# An antibody against a Campylobacter cell division protein

The binder covers a mostly helical surface of a Campylobacter cell division protein, where hydrophobic side chains lie among charged and polar ones. It is an antibody Fv, made of heavy-chain (HC) and light-chain (LC) variable domains.

Target sequence: MKTNDEKIAEQDLIYEINILLDAMLLYAGVKRERLADAAQLYIENIDVVLQNSDASGADEVIAVVEFLRSKYAELFENKG

Starting design: VH: QITLKESGPTLVKPTQTLTLTCTFSGFDFDEAPVLLSWIRQPPGKALEWLASIDKLDVKSYNPSLKSRLTVTKDTSKNQVVLTMTNMDPVDTATYYCAREYISSFDYWGQGTLVTVSS VL: DIQMTQSPSSLSTSVGDRVTITCRASQDVSNFLAWYQQKPGKAPKLLIYDASTLQSGVASRFSGSGSGTDFTFTISSLQPEDVATYFCQQLYSGPDTFGQGTKLEIK

In silico complex, binder last:
């Protein structure tokens, strides 16, 4: 049986991972109103991007984000 | 069996708006990780990608044509619709609907030739 | 926009010969590259995706290699039915640009 403390710790970790993904996508320039779409596309494209990449560690995340910026430009703010 | 078919006018006058419909079957667009795309090919020239749309209504447009293009979908009818405004004779081409799945266009419609002339 | 440059623009060779077509991307497209065959009056047919993966149902004489910016498409032994125009396409960045095509003929 998971204790209430163990459930809270797991929920806190899942929450922190989710807000870090969201913050990373926002920092990369994703429009706030498209954040949920971008997060879903990030997850759906991890495998296809990484099978075509030698990236490791944090560079894996960067590779997927740069692919989204290139492929799904509409999700990102245009500074021009 | 996966199929796509383009329908719409074959002759359009300059300045008019072109509307093309892609009717697809053989896959569930709302569940598949695919895009439906419009590509055109002027006679004897290279293929040119125009627009794409996915199940999440994420749309992408060729930047050089973005102001003239609109892509929409009606998944209850298995349709994707392209609208291109202010047609010109240089827009004469075969227009294709194609499905993008895992970094390739694996299924294409037969194409429809649209001629823009007075 | 990523420009795709194919070479040669046309090629005339004999049945049984090895055919090589190259495609250069103006920017790194990783392995997001496909090769298509197009016969007159027909839509393109996918041959190779991810630069080197043969599509199901495509003859084994077709192959692809390369990554990043330089890609090669090969027909190991040309057959009469291979007369067509061949296109590369990058799918890394929008717009998903195509090469201008290579028209393949038999002498």
């Amino acid at each position: 049986m998971k204790t209430n403390d163990e459930k809270i710790a797991e929920q806190d970790l899942i929450y922190e991972i989710n807000i870090l993904l969201d913050a990373m996508l926002l920092y990369a320039g994703v429009k706030r109103e498209r954040l949920a779409d971008a997060a879903q596309l990030y997850i759906e494209n991890i495998d296809v991007v990484l099978q075509n990449s030698d990236a490791s560690g944090a560079d894996e995340v960067i590779a997927v984000v740069e692919f989204l910026r290139s492929k799904y430009a509409e999700l990102f703010e245009n500074k021009g | 069996q996966i199929t796509l078919k383009e329908s719409g006018p074959t002759l359009v006058k300059p300045t008019q708006t072109l509307t093309l419909t892609c009717t697809f079957s053989g896959f569930d667009f709302d569940e598949a990780p695919v895009l439906l795309s419009w590509i055109r090919q002027p006679p004897g020239k290279a293929l040119e990608w125009l627009a794409s749309i996915d199940k999440l209504d994420v749309k992408s447009y060729n930047p050089s044509l973005k102001s003239r293009l609109t892509v929409t979908k009606d998944t209850s009818k298995n349709q994707v619709v392209l609208t291109m405004t202010n047609m010109d004779p240089v827009d004469t081409a075969t227009y294709y609907c194609a499905r993008e799945y895992i970094s390739s266009f694996d299924y294409w419609g037969q194409g429809t030739l649209v001629t823009v002339s007075s | 926009d990523i420009q795709m440059t194919q070479s040669p623009s046309s090629l005339s060779t004999s049945v049984g010969d090895r055919v090589t077509i190259t495609c250069r991307a103006s920017q790194d497209v990783s392995n997001f590259l496909a090769w298509y065959q197009q016969k007159p009056g027909k839509a393109p047919k996918l041959l190779i995706y991810d630069a080197s993966t043969l599509q199901s149902g495509v003859a084994s004489r077709f192959s692809g290699s390369g990554s990043g910016t330089d890609f090669t498409f090969t027909i190991s032994s040309l057959q009469p039915e291979d007369v067509a125009t061949y296109f590369c396409q990058q799918l890394y960045s929008g717009p998903d640009t195509f090469g201008q095509g290579t028209k393949l003929e038999i002498k």

Residues are numbered sequentially along each chain, not by an antibody scheme, and those without an HC or LC label belong to the target. Every structure and change in binding described here is computed, not measured. Each round mutates the parent, the best design so far.

## The heavy- and light-chain contact patches

Round 1 changes HC leucine 35 to alanine and HC valine 58 to aspartate. The leucine grazes target Tyr72, while the valine rests on Tyr72 and Leu75. Predicted binding worsens sharply, and the parent stays. No reliable pose emerges, but a charge probably suits this hydrophobic patch poorly.

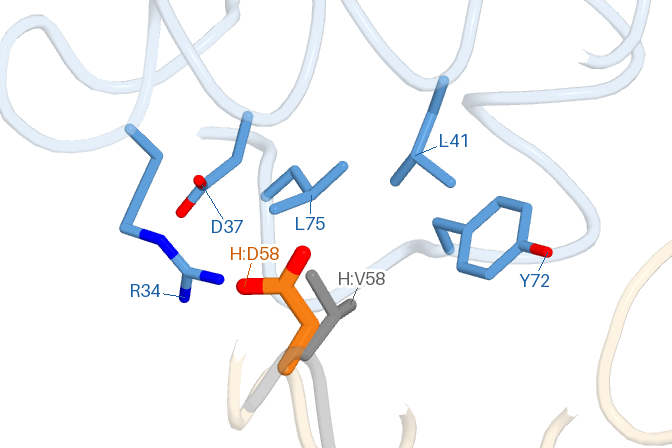
HC valine 58 to aspartate is overlaid on the parent's pose near Tyr72 and Leu75, with the old side chain gray, the new orange and target residues blue. Here and below, any dashes link polar atoms that lie close in one sampled model; the text goes by what most predictions agree on, which may be fewer bonds.

Round 2 changes HC lysine 59 to valine and LC phenylalanine 32 to tyrosine. The lysine's backbone hydrogen-bonds to Glu74, and the ring lies against Val49 and Phe67. This pair is predicted to bind far more loosely than the parent. Its contacts are uncertain, though burying a hydroxyl may be costly.

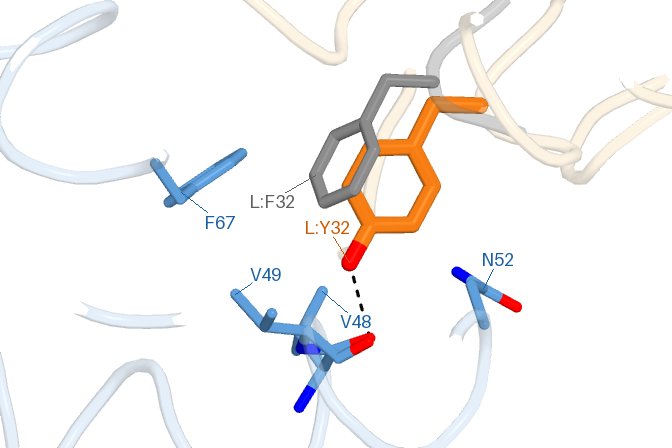
LC phenylalanine 32 to tyrosine is shown beside target Val49 and Phe67.

Round 3 changes HC glutamate 100 to glycine and LC aspartate 50 to histidine. The glutamate forms a salt bridge with Lys71, and the aspartate hydrogen-bonds to Gln51. Think of this as a predicted downgrade. The variant cannot be placed confidently, but glycine has no charge to offer Lys71.

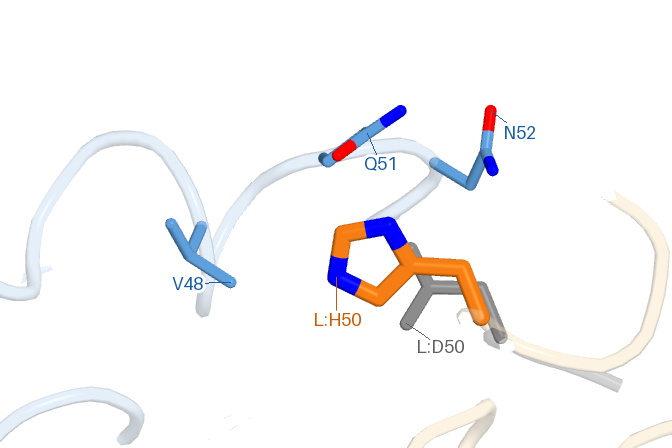
LC aspartate 50 to histidine appears near target Gln51 and Asn52.

Round 4 changes HC leucine 56 to glutamine and LC leucine 91 to tryptophan. The first touches Gln40 and Leu41, and the second bonds to Lys71 through its backbone. The substitutions greatly reduce predicted affinity. Without a dependable pose, lost hydrophobic contact and crowding by tryptophan are both possible causes.

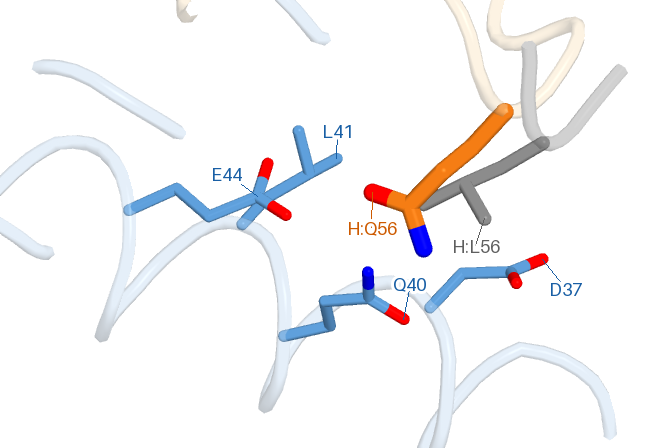
HC leucine 56 to glutamine is drawn with target Gln40 and Leu41.

Round 5 changes HC aspartate 54, which brushes Leu41, to lysine, and LC aspartate 96, which pairs with Lys71, to arginine. Computed binding worsens greatly. The geometry is unresolved, but replacing a salt bridge with like charges plausibly repels Lys71.

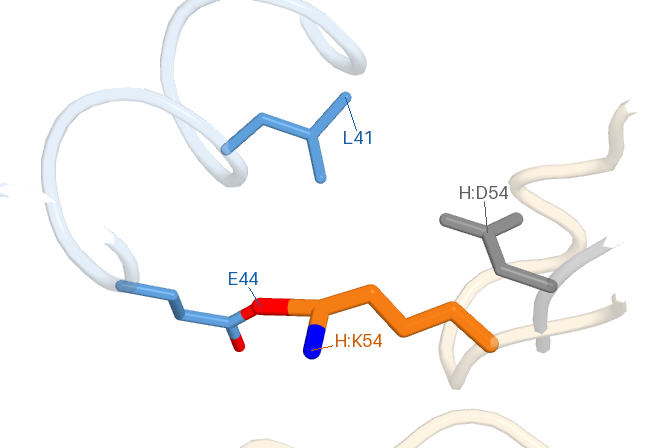
HC aspartate 54 to lysine is shown near target Leu41 and Glu44.

Round 6 changes LC asparagine 31 to histidine and LC phenylalanine 32 to lysine. The asparagine contacts Asn52, and the ring covers Val49 and Phe67. Expect looser binding than the parent's. No clear pose results, though lysine seems a poor substitute for a ring on nonpolar residues.

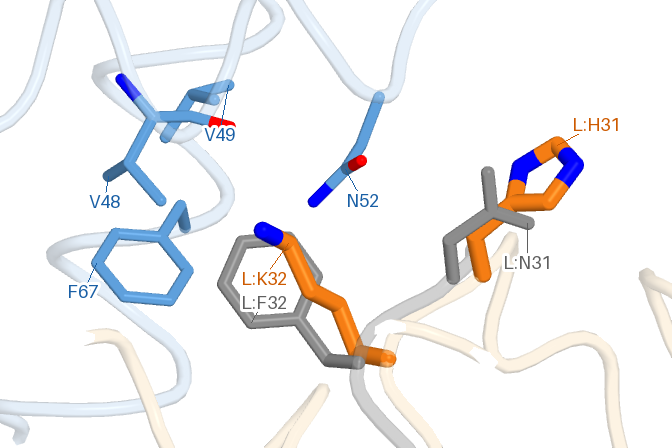
LC asparagine 31 to histidine and LC phenylalanine 32 to lysine are overlaid on the parent's pose by target Val49, Asn52 and Phe67.

Round 7 changes LC phenylalanine 32 to tyrosine and LC glycine 94 to alanine. The ring meets Val49 and Phe67, and the glycine shares a backbone hydrogen bond with Ser70. This is a modelled downgrade, with uncertain contacts. Every replacement of LC Phe32 so far accompanies a loss, suggesting a preference for a nonpolar ring, although none is tested alone.

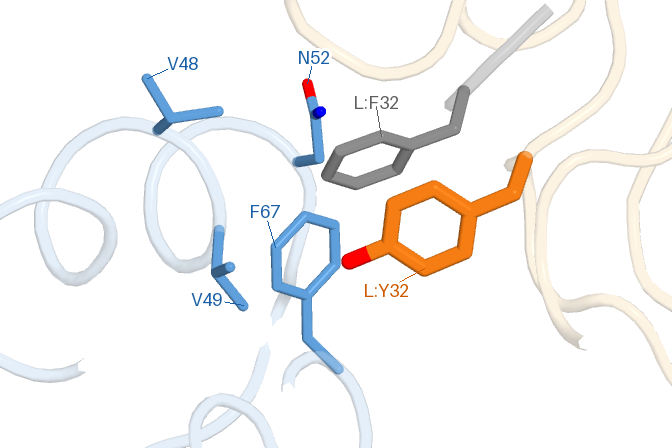
LC phenylalanine 32 to tyrosine appears among target Val48, Val49, Asn52 and Phe67.

Round 8 changes HC valine 58, against Tyr72 and Leu75, to asparagine, and LC serine 93, hydrogen-bonded to Ser70, to asparagine. The mutations strongly reduce computed affinity. The pose is unreliable, but as in round 1, a polar group may be unwelcome beside Leu75.

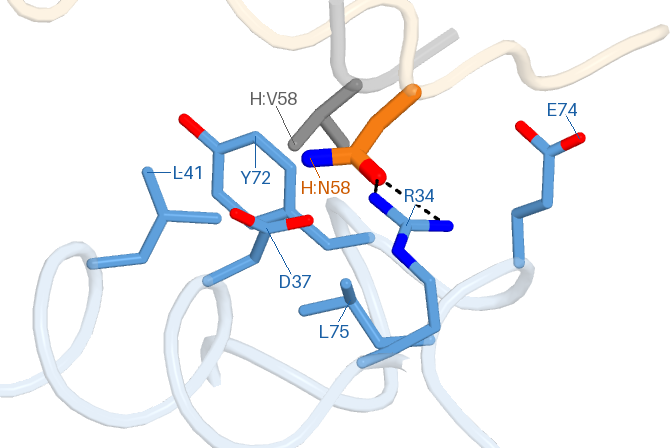
HC valine 58 to asparagine is drawn with target Tyr72 and Leu75.

Round 9 changes HC isoleucine 102 to valine and LC tyrosine 92 to arginine. The isoleucine just reaches Val48, and the tyrosine lies on Phe67 and Ser70. Predicted binding worsens, so the starting design remains the parent. Lost aromatic packing may contribute, though no trustworthy pose confirms it.

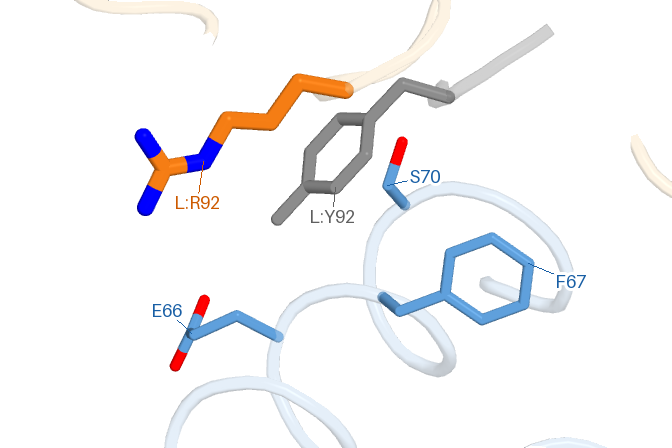
LC tyrosine 92 to arginine is shown with target Glu66, Phe67 and Ser70.

## CDR-H2 and the light-chain loops

Round 10 changes HC leucine 56, against Gln40 and Leu41, to phenylalanine, and LC leucine 91, whose backbone bonds to Lys71, to phenylalanine. In the prediction, this variant is about level with the parent and does not replace it. HC Phe56 keeps the leucine's contacts, reaches Asp37 and makes a backbone hydrogen bond to Arg34. However, LC Phe91 and LC Ser93 lose their hydrogen bonds, and LC Tyr92 its packing. Heavy-chain gains and light-chain losses may cancel.

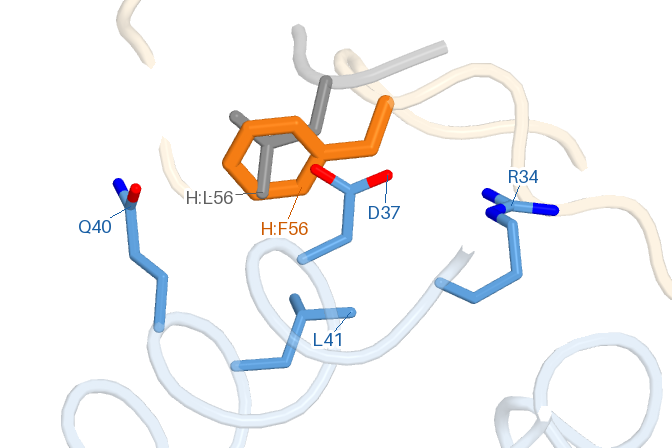
HC leucine 56 to phenylalanine appears with target Arg34, Asp37, Gln40 and Leu41.

Round 11 changes HC leucine 56 to phenylalanine and LC aspartate 50 to serine. The leucine touches Gln40 and Leu41, and the aspartate bonds to Gln51. Think of this pair as a large predicted upgrade; it becomes the parent. HC Phe56 repeats its round 10 contacts, LC Ser50 only skims Gln51, and LC Asn31 eases off Asn52. Broader packing and less negative charge facing an acidic target may both help, but neither mutation is isolated.

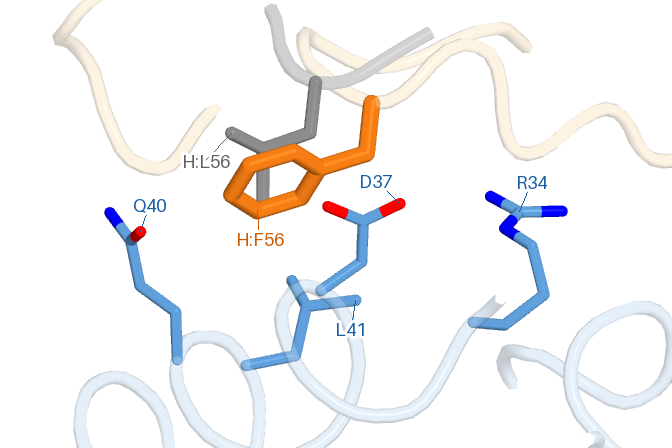
HC leucine 56 to phenylalanine is drawn beside target Arg34, Asp37, Gln40 and Leu41.

## Charged contacts and the polar rim

Round 12 changes HC aspartate 54 to asparagine and LC glycine 94 to asparagine. In this parent, the aspartate lightly touches Leu41 and Tyr72, and the glycine Ser70 and Lys71. The substitutions reduce predicted affinity. The antibody adopts a different pose, with HC Asn54 bonding to Ser70 and the Glu66 backbone, and LC Asn94 grazing Phe67 and Lys71. The new bonds apparently do not make up for the old arrangement.

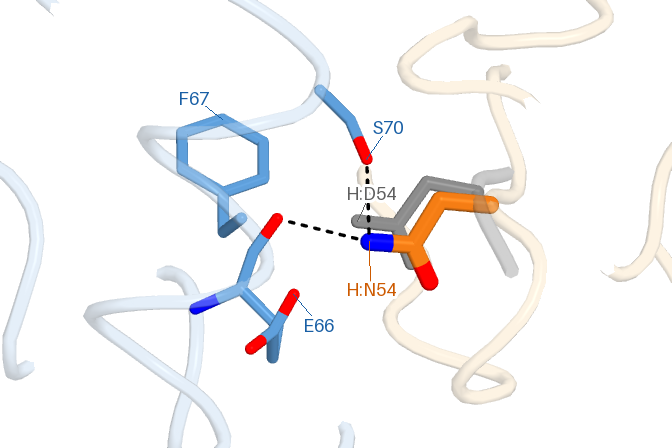
HC aspartate 54 to asparagine is shown by target Glu66, Phe67 and Ser70, with the parent overlaid on the new pose.

Round 13 changes HC phenylalanine 56 to glutamate and HC glutamate 100 to serine. The ring spans Asp37, Gln40 and Leu41, and the glutamate pairs with Lys71. Modelled binding worsens severely. No pose is convincing, but giving up both a ring and a salt bridge is a likely cause.

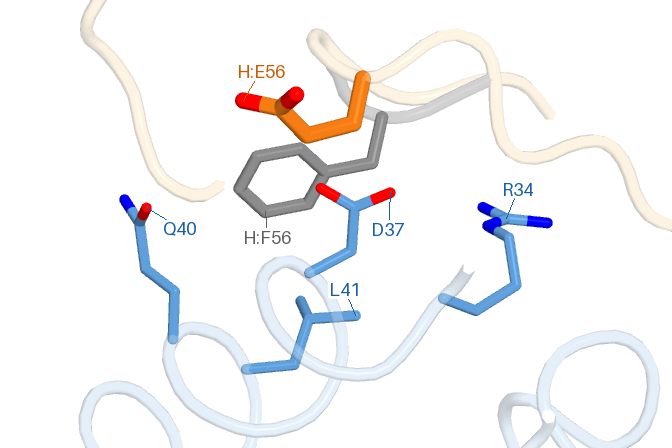
HC phenylalanine 56 to glutamate is overlaid on the parent's pose near target Asp37, Gln40 and Leu41.

Round 14 changes LC serine 50, which skims Gln51, back to aspartate, and LC aspartate 96, paired with Lys71, to glutamate. Expect much looser binding than the parent's. LC Glu96 keeps the salt bridge, but LC Asp50 regains no hydrogen bond, and LC Tyr92 loses its packing against Phe67 and Ser70. Despite gains elsewhere, the longer acid may displace its loop, or the restored charge may be unfavorable.

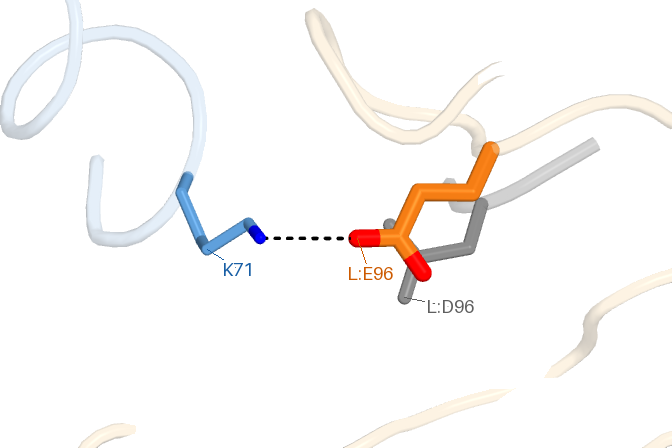
LC aspartate 96 to glutamate appears beside target Lys71.

Round 15 changes HC lysine 55, salt-bridged to Glu44, to arginine, and LC serine 93, hydrogen-bonded to Ser70, to glutamine. The mutations greatly reduce computed affinity. The bridge survives, but LC Gln93 touches Ser70 without bonding, and LC Tyr92 no longer rests on that serine. These modest changes do not fully explain so large a loss.

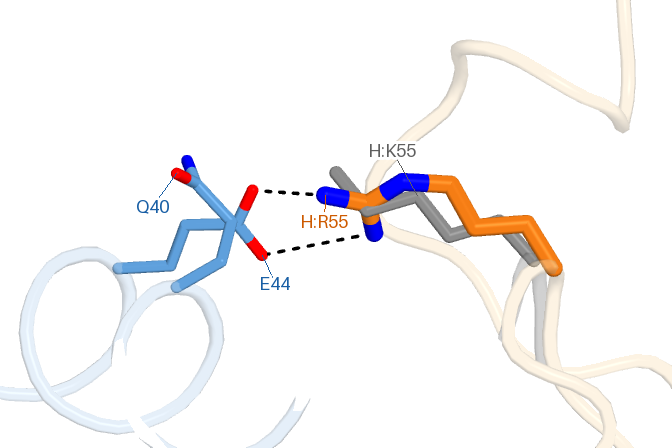
HC lysine 55 to arginine is drawn with target Gln40 and Glu44.

Round 16 changes LC asparagine 31 to alanine and LC proline 95 to serine. The asparagine brushes Gln51 and Asn52, while the proline has no steady target contact. Predicted binding improves, and both mutations enter the parent. LC Ala31 and LC Phe32 settle against Asn52, LC Ser50 hydrogen-bonds to it, and HC Ile102 closes on Val48, although LC Ser93 loses its bond to Ser70. The smaller alanine may permit a closer approach, while LC Ser95, still without steady contact, could act through loop shape.

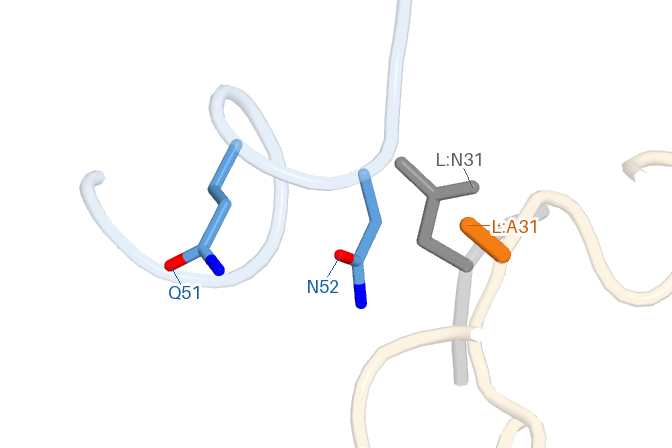
LC asparagine 31 to alanine is shown near target Gln51 and Asn52.

Round 17 changes HC phenylalanine 56, against Asp37, Gln40 and Leu41, to aspartate, and HC lysine 59, whose backbone bonds to Glu74, to tyrosine. This is a predicted downgrade, and the parent stays. The pose shifts: HC Asp56 pairs with Arg34 but sits near the like-charged Asp37, HC Tyr59 only grazes Glu74, and HC Lys55 trades Glu44 for Asp37. New salt bridges seem not to repay the lost packing.

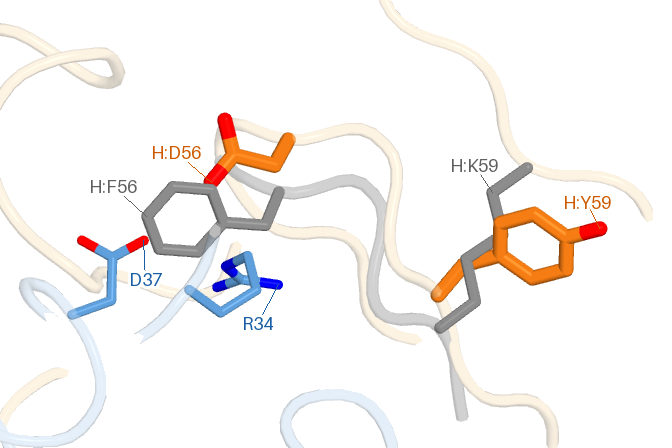
HC phenylalanine 56 to aspartate and HC lysine 59 to tyrosine appear with target Arg34 and Asp37, with the parent overlaid on the new pose.

## The whole interface

The best design comes from round 16 and is predicted to bind far better than the start. It carries HC Phe56, LC Ala31, LC Ser50 and LC Ser95.

Final design: VH: QITLKESGPTLVKPTQTLTLTCTFSGFDFDEAPVLLSWIRQPPGKALEWLASIDKFDVKSYNPSLKSRLTVTKDTSKNQVVLTMTNMDPVDTATYYCAREYISSFDYWGQGTLVTVSS VL: DIQMTQSPSSLSTSVGDRVTITCRASQDVSAFLAWYQQKPGKAPKLLIYSASTLQSGVASRFSGSGSGTDFTFTISSLQPEDVATYFCQQLYSGSDTFGQGTKLEIK

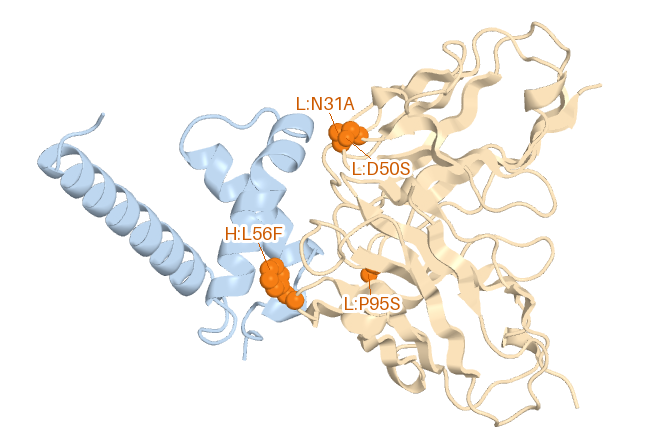
The final complex shows the target in pale blue, the binder in pale orange and the mutated side chains as orange spheres.

Because the mutations come in pairs, preferences at single positions are inferences. The predictions favor nonpolar packing at three sites: HC Phe56 over Asp37, Gln40 and Leu41; HC Val58 against Tyr72 and Leu75; and the rings of LC Phe32 and LC Tyr92 around Phe67. They also favor keeping HC Glu100 and LC Asp96 paired with Lys71, and HC Lys55 with Glu44. Small, uncharged side chains appear to suit LC positions 31 and 50 near Asn52, and LC positions 93 and 94, whose backbones bond to Lys71 and Ser70.

The predictions argue against putting charged or polar replacements on the packing sites, removing the acids around Lys71, or enlarging residues in LC CDR3, even when the change looks conservative.